The site on this cupin domain-containing protein from Rhodospirillales consists mostly of loops, where exposed backbone, charged side chains and small nonpolar patches lie close together. The chemical problem is to cover this uneven surface while repaying its polar groups for the water they lose.

The target sequence is MTAAGNWQITAMLRYPVAMNTPTDWRNAVQVRRATALADERAMQGGRTTVFDFSGIGGSEKAWVGSVHVAPGSNTGPHTHGRHEVMIHAVRGRSEIRWGARLEYAIEIGPGDAVYFAPHVPHQERSLETTEMVEYLVVRSDNEKIANQLPDVQPVENPQCF

The starting design, a 69-residue minibinder that meets the target with two helices, is SKEELRAAYEARLRALRRARSDVDDQIDFNLYSGGDGYKKAKRQKELQAERRGIKAQIDAVKENLEKLA

Predicted structure:
């Protein structure tokens, strides 16, 4: 008895046809090719190139994109509302500060992964002077929320990890 | 005809997705730009509301396309 065979039979019994098997699978796999994005013409700060699949009827439950941040740029303090947000650092170093007064800080670099809990106040800052910082970004649903927090009063000396 | 109506909905969907992408670029620009934090916060709320409106129109067009199927 193979696990694959039992799983398929069990899954069919637990998921009535309402999972909407398409009549044509052609568009069930969608590829976004890397584009020759100019080495980022971000006017100021950063820009997200979206790898999500929403443009052709794509994903409803998840979002993925790539963020490029100009040297020396930073966000203001903000939250992502109800979203869980995760990033994977692809290129460059940056600082993340977080907390109600941005009292915690950490440096991240290529290969690191970061999780942002819902509602966490935070700020990202590039530590690069000449090169772009790049993150892969995942959001818990297909909305874009970045609520700015103009009243945050950062501590002068955050606790660094 | 049914085919003409479908093509019109598909064209509208493409236009709405371009509009959403333009708003997303503005959200990113506002997030990383300098300036008055209160003005940036107000602008961000406006952009996010605009994006929600576009998404609602996209959802409505998708529903209409489904009814034509």
């Amino acid at each position: 008895m193979t696990a694959a065979g039992n799983w398929q039979i069990t899954a069919m019994l637990r998921y009535p046809v309402a999972m909407n098997t398409p009549t044509d699978w052609r568009n069930a796999v969608q590829v976004r090719r890397a584009t020759a994005l100019a080495d980022e013409r971000a006017m100021q700060g950063g820009r997200t190139t979206v790898f999500d699949f929403s443009g052709i009827g794509g994903s409803e439950k998840a979002w993925v994109g790539s963020v490029h941040v100009a040297p020396g740029s930073n966000t203001g303090p903000h939250t992502h509302g109800r979203h869980e947000v995760m990033i994977h650092a692809v290129r460059g170093r940056s600082e993340i500060r977080w907390g109600a007064r941005l009292e915690y800080a950490i440096e991240i670099g290529p290969g690191d992964a970061v999780y942002f809990a819902p509602h966490v106040p935070h700020q990202e800052r590039s530590l690069e002077t000449t090169e772009m910082v790049e993150y892969l970004v995942v959001r818990s649903d297909n909305e874009k929320i970045a609520n700015q927090l103009p009243d945050v009063q950062p501590v002068e000396n955050p606790q660094c990890f | 005809s049914k085919e003409e109506l479908r093509a019109a909905y598909e064209a509208r969907l493409r236009a709405l997705r371009r509009a959403r992408s333009d708003v997303d670029d503005q959200i990113d620009f506002n997030l990383y730009s300098g300036g008055d934090g209160y003005k940036k916060a107000k602008r961000q709320k406006e952009l996010q509301a605009e994006r929600r409106g576009i998404k609602a129109q996209i959802d409505a067009v998708k529903e209409n396309l489904e009814k034509l199927a």

All structures and binding effects here are model predictions, and experiments might show otherwise. Each mutant is made from, and compared with, the parent sequence, meaning the best design so far.

## Q44I

In helix 2, binder Q44 hydrogen-bonds to the backbone of target A146 and rests on target Q148. The Q44I mutant shows poorer predicted binding. No reliable pose emerges, perhaps because isoleucine cannot supply the backbone's hydrogen bond.

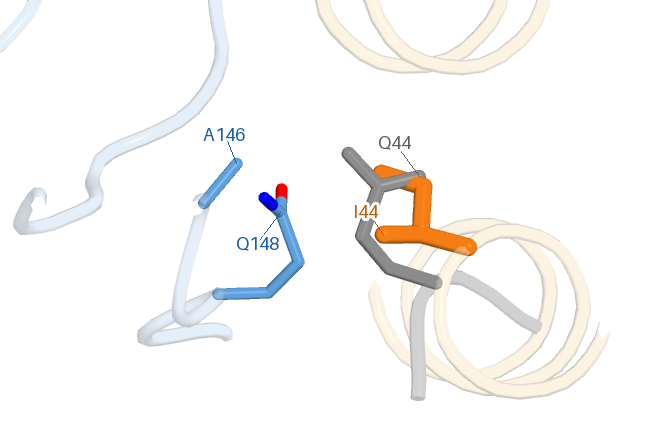
Q44I near target A146 and Q148, with the old side chain gray, the new one orange and target residues blue. Throughout, dashed lines are the polar contacts of just the one model drawn; the description keeps to bonds found in a majority of the models.

## D24Q and L31F

In helix 1, binder D24 lies against target K144, while binder L31 touches target T75 and H78 and forms a backbone hydrogen bond with target G76. In this mutant, the modelled hold on the target is far weaker. Its placement is uncertain, and either lost charge or added bulk could be responsible.

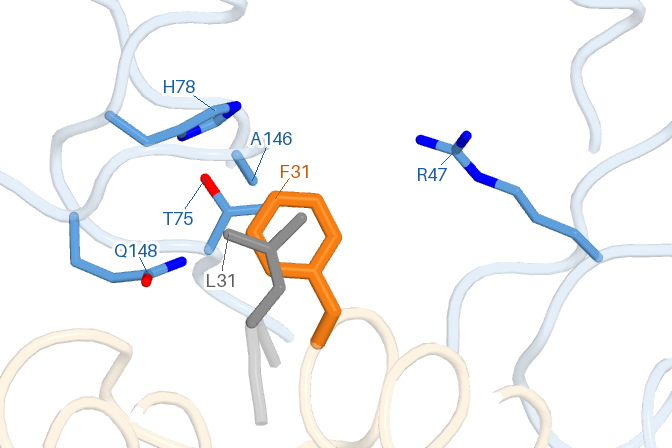
L31F amid target R47, T75, H78, A146 and Q148.

## D28G and Q48F

Binder D28 hydrogen-bonds to target T48 and pairs with target K144. Binder Q48 covers target I145 and hydrogen-bonds to target N147 and the A146 backbone. With both changes, predicted affinity falls steeply. No convincing complex forms, plausibly because each helix loses a polar anchor.

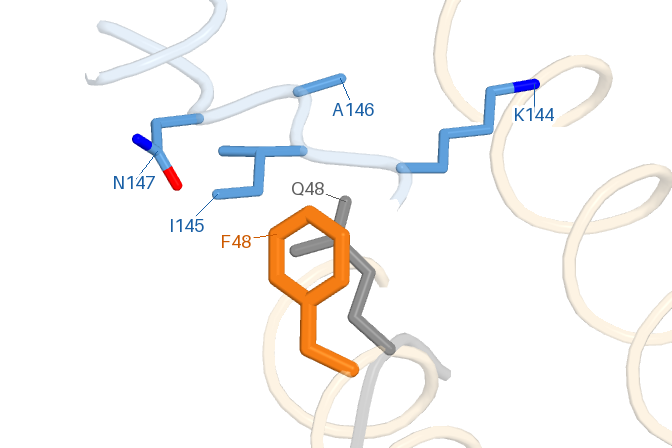
Q48F beside target K144, I145, A146 and N147.

## N30E and Y38R

Binder N30 bonds through its backbone to target Q148, and binder Y38 lies on target P150 and D151, hydrogen-bonding to the latter. Together the changes neither help nor hurt computed binding appreciably, and neither is kept. E30 retains the backbone bond, which needs no particular side chain, while R38 only grazes P150. Binder D28 trades target T48 for a salt bridge with target R47, which may compensate.

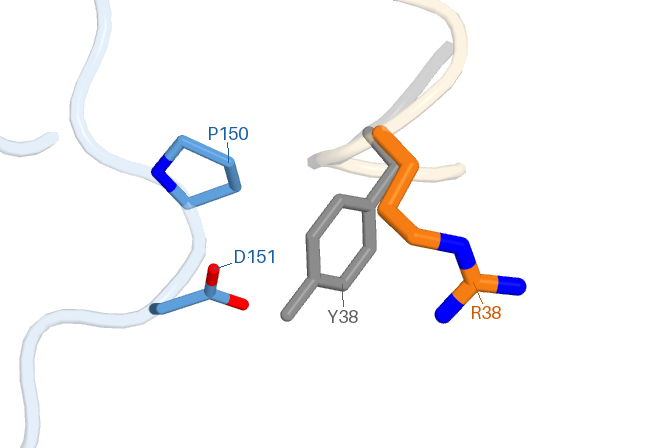
Y38R near target P150 and D151.

## D24N

This change neutralizes binder D24, the neighbor of target K144. Against the parent sequence, the predicted outcome is a loss. N24 still touches K144, but the backbone bonds of binder N30 and L31 disappear, despite new salt bridges elsewhere. A negative charge beside the lysine probably helps seat helix 1.

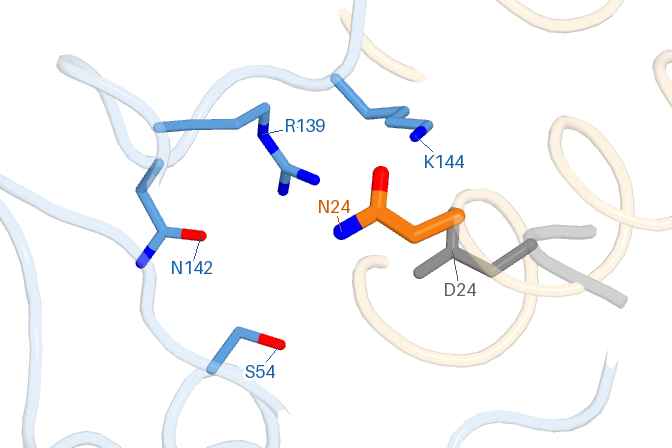
D24N with target S54, R139, N142 and K144.

## D25E and D28E

Both acids lengthen: binder D25, paired with target R47, and binder D28, bound to target T48 and K144. The mutant shows poorer modelled binding. E25 switches to target R41, while E28 bridges R47 and K144 and releases T48. Since charge is conserved, reach seems to matter, though at which position is unclear.

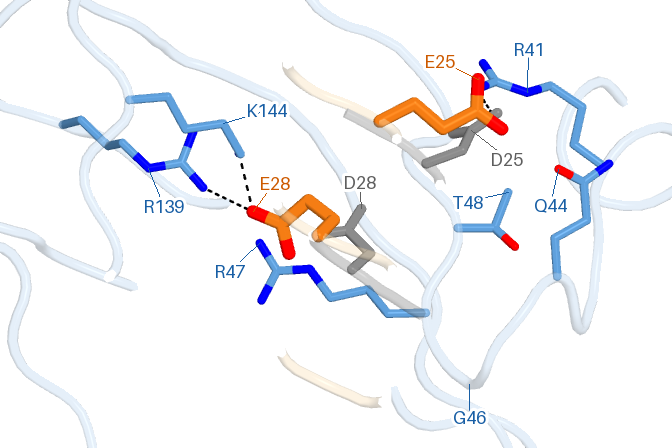
D25E and D28E among target R41, R47, T48 and K144.

## R17Q and K55F

Binder R17 spans target S54, G55 and I56, hydrogen-bonding to the S54 backbone, whereas binder K55 merely brushes target N142 and E143. The mutant's predicted hold is weaker. Q17 reaches only G55 and F55 contributes little contact, so reduced coverage of the loop is a possible cause.

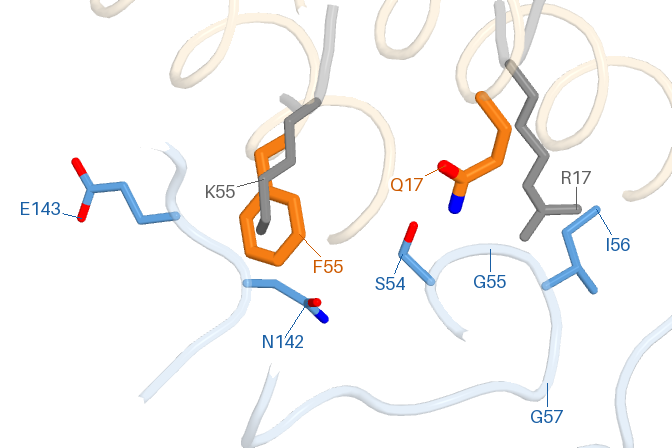
R17Q and K55F near target S54, G55, I56, N142 and E143.

## D28P

Proline replaces binder D28, the partner of target T48 and K144. Computed affinity falls sharply. No dependable pose is found, probably because proline both removes the charge and disturbs helix 1.

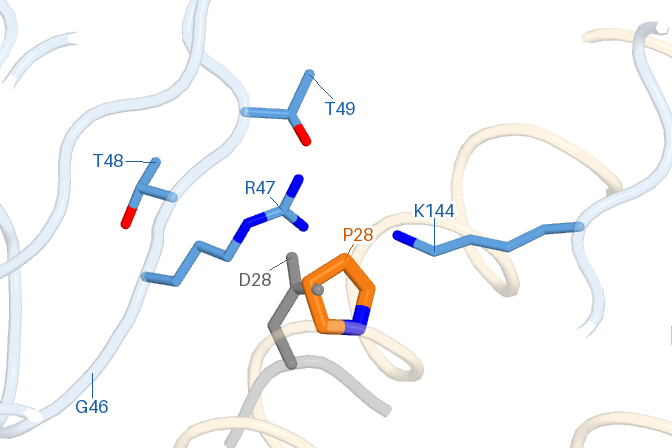
D28P near target R47, T48 and K144.

## K40M

Binder K40 leans on target Q148. Changing it to methionine makes little difference to predicted binding, and the parent sequence stays. M40 scarcely reaches Q148, which binder L31 now touches, suggesting that the lysine's contact is dispensable.

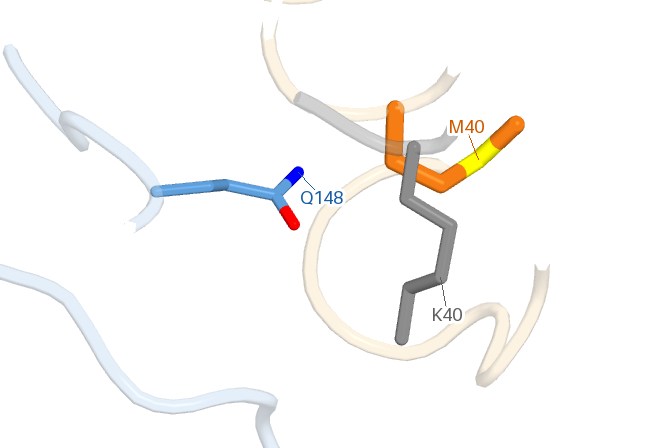
K40M beside target Q148.

## Q48L

Binder Q48, which covers target I145 and bonds to target A146 and N147, now changes alone. The modelled outcome is a large loss. The mutant has no trustworthy pose; leucine could cover I145 but would presumably leave the neighboring polar groups unpaired.

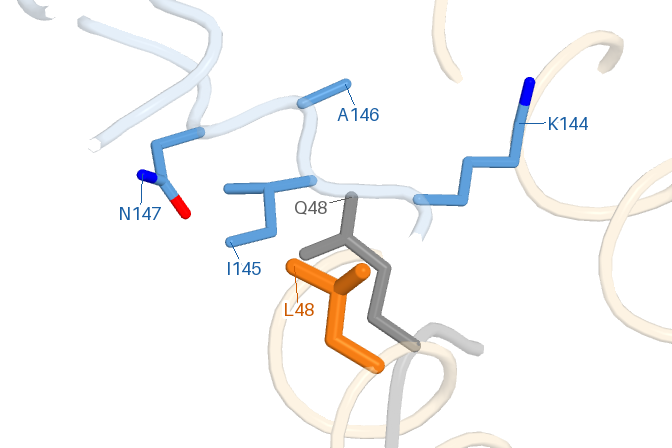
Q48L beside target K144, I145, A146 and N147.

## Y38F and K40D

Binder Y38 loses the hydroxyl available to target D151, and binder K40, against target Q148, reverses charge. This mutant shows much poorer predicted binding. Its pose is unresolved. Earlier mutants tolerate losing either residue's contacts, so the new acid, perhaps repelled by D151, or the combination may be responsible.

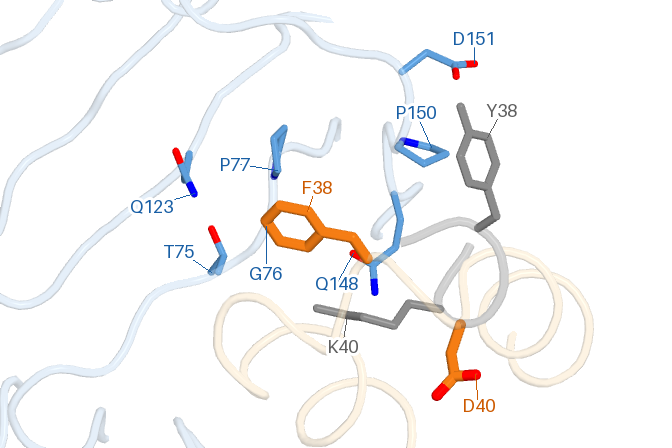
Y38F and K40D, laid onto the parent sequence's pose, near target Q148, P150 and D151.

## Y32F

Binder Y32 nestles among target G45, G46, V69, N74 and T75. Without its hydroxyl, the computed hold is about the same, and the change is not kept. In a shifted pose, F32 leaves G45 and adds target R47 and S73. The ring appears to do the work.

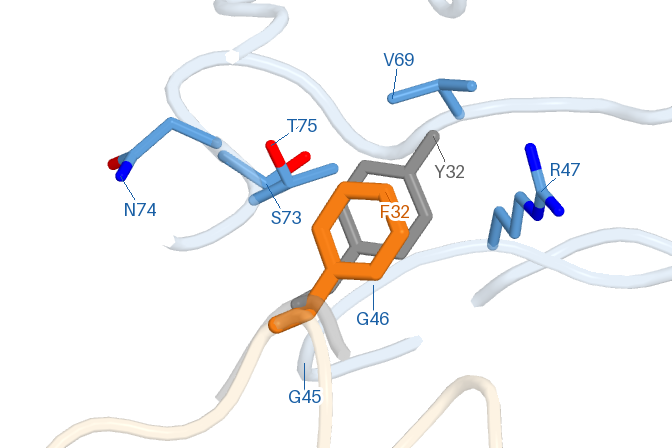
Y32F among target G45, G46, R47, V69, S73, N74 and T75.

## R17F and Q48H

Rings replace binder R17, on target S54 to I56, and binder Q48, on target I145 to N147. Predicted affinity rises, and this mutant becomes the parent sequence. The pose shifts, with F17 covering G55 and I56, and H48 lying along I145 to N147 while preserving the A146 backbone bond. Unlike leucine or phenylalanine, histidine offers both packing and hydrogen bonding, although the credit cannot be divided between the changes.

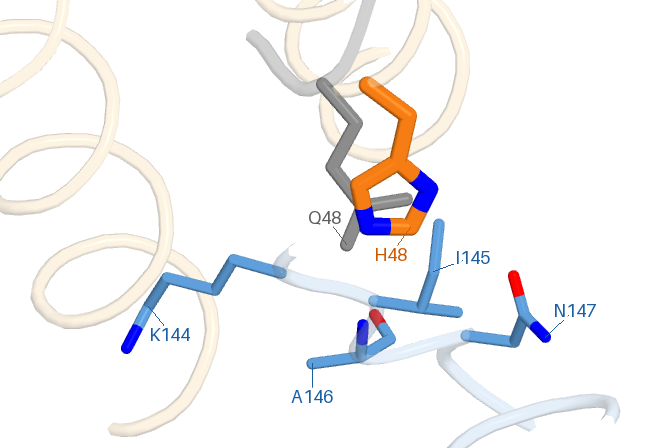
Q48H beside target K144, I145, A146 and N147.

## I27D and H48I

Binder I27 rests on target K144, and binder H48 holds target I145 to N147. These changes hurt modelled binding badly. D27 gains a salt bridge to K144, but I48 touches only I145, and the shifted pose brings binder D24 near the like charge of target D52. Losing the A146 bond is a likely contributor, as with Q48L.

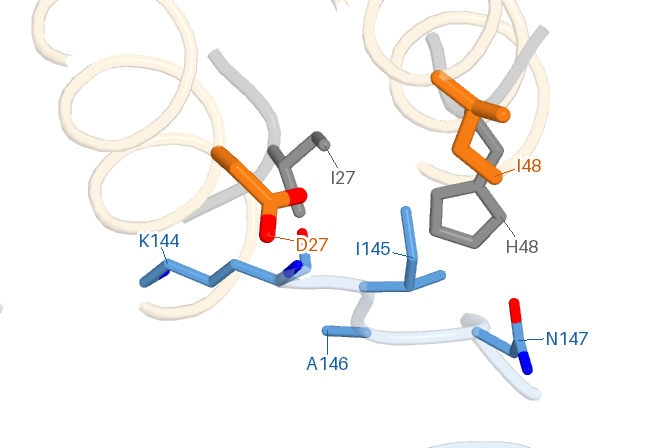
I27D and H48I near target K144, I145, A146 and N147.

## R51M

In the parent sequence, binder R51 hydrogen-bonds to target N142 and touches target K144, close to the positive charge of target R139. The predicted outcome for R51M is a gain, and the change is carried forward. M51 settles against target E143 as the pose adjusts, binder D24 pairs with R139, and binder R20 reaches target S54 and N142. Relief of repulsion apparently outweighs the lost hydrogen bonds.

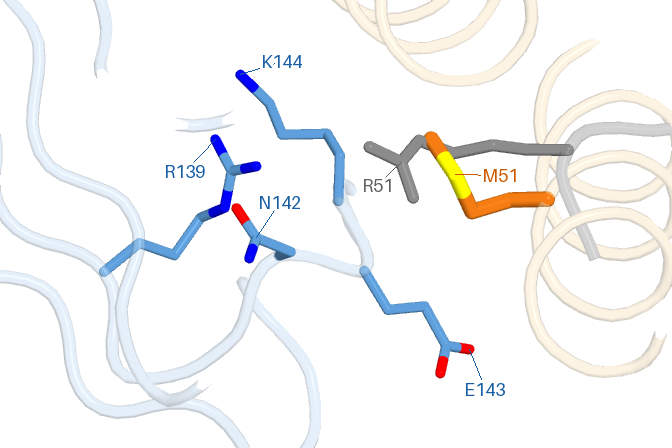
R51M near target R139, N142, E143 and K144.

## R20Y and R52Q

Binder R20 bonds to the target S54 backbone and touches target N142, while binder R52 skims target E143. The mutant shows poorer computed binding. Y20 bonds to the N142 backbone and Q52 to E143, but these bonds may not repay the lost S54 link and the removal of positive charge near E143.

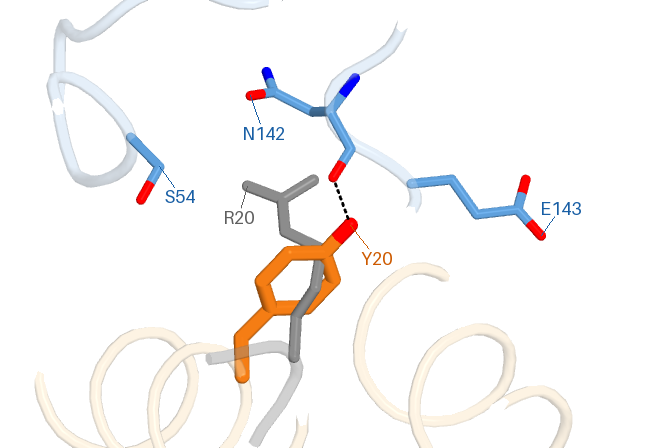
R20Y near target S54, N142 and E143.

## A41E and L47Y

Binder A41 touches target P150, and binder L47 has no lasting target contact. The mutant's predicted hold is stronger, making it the parent sequence. E41 spans target Q148 and P150, Y47 still makes no consistent contact, and binder L31 loses its backbone bond as the pose shifts. Wider coverage by E41 may help, but an indirect effect of Y47 cannot be excluded.

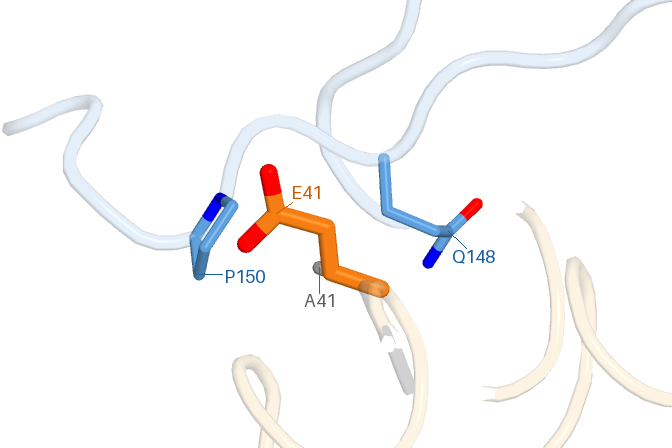
A41E beside target Q148 and P150.

## Y38H and Q44M

Binder Y38 meets target P150 and D151, and binder Q44 bonds to the target A146 backbone. With both changed, modelled affinity falls. H38 keeps the D151 hydrogen bond with less packing, while M44 touches A146 and target Q148 without bonding. As with Q44I, the missing amide is a likely cost.

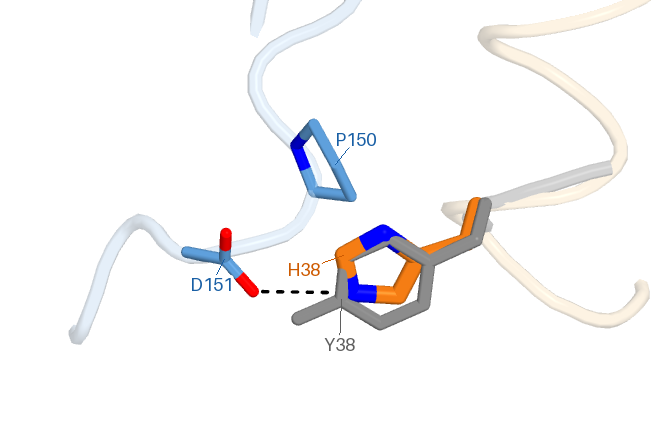
Y38H beside target P150 and D151.

## L31H

Binder L31 sits against target T75 and H78. Histidine here hurts predicted binding severely. H31 keeps those contacts and bonds to target Q148, but binder E41 loses Q148 and binder Q44 loses its A146 bond. A ring may crowd this junction, which would also fit the mutant containing L31F.

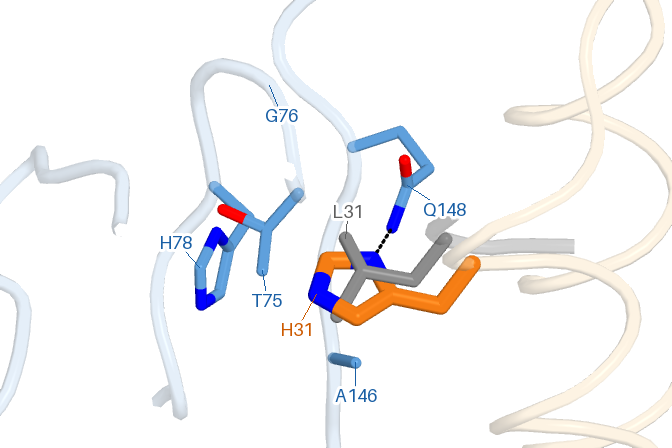
L31H amid target T75, G76, H78, A146 and Q148.

## What the target asks of a binder

The best design carries R17F, A41E, L47Y, Q48H and R51M. Its interface is modelled with confidence, and it is predicted to bind far better than the start.

Its sequence is SKEELRAAYEARLRALFRARSDVDDQIDFNLYSGGDGYKKEKRQKEYHAEMRGIKAQIDAVKENLEKLA

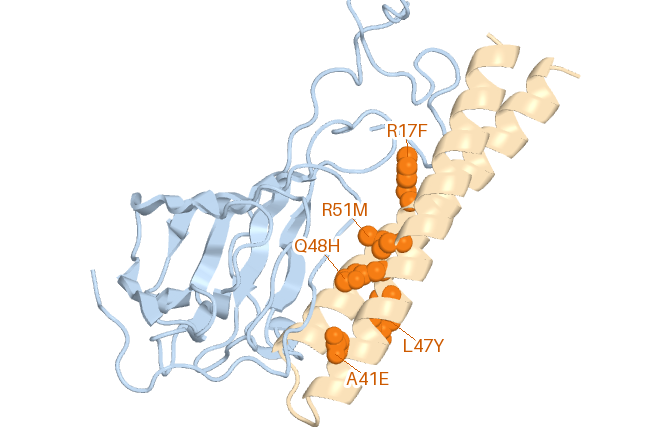
The final complex, with the target pale blue, the binder pale orange and side chains that differ from the start as orange spheres.

On helix 1, the predictions favor aspartates at binder positions 24 and 28, facing target R139, K144 and R47. Nonpolar packing surrounds them: phenylalanine at binder 17 on target G55 and I56, leucine at 31 against target T75 and H78, and an aromatic ring at 32 near target V69.

On helix 2, they favor hydrogen-bond donors for the target A146 backbone, with glutamine at binder 44 and histidine or glutamine at 48. Neutral methionine suits binder 51 near target R139, while Y38 and E41 cover target P150, though their individual value is less certain.

The changes to avoid, by these predictions, are nonpolar side chains at binder 44 or 48, rings at 31, loss of the acid at 24 or 28, and positive charge at 51. An added hydrogen bond or salt bridge is not expected to help if it displaces the existing anchors.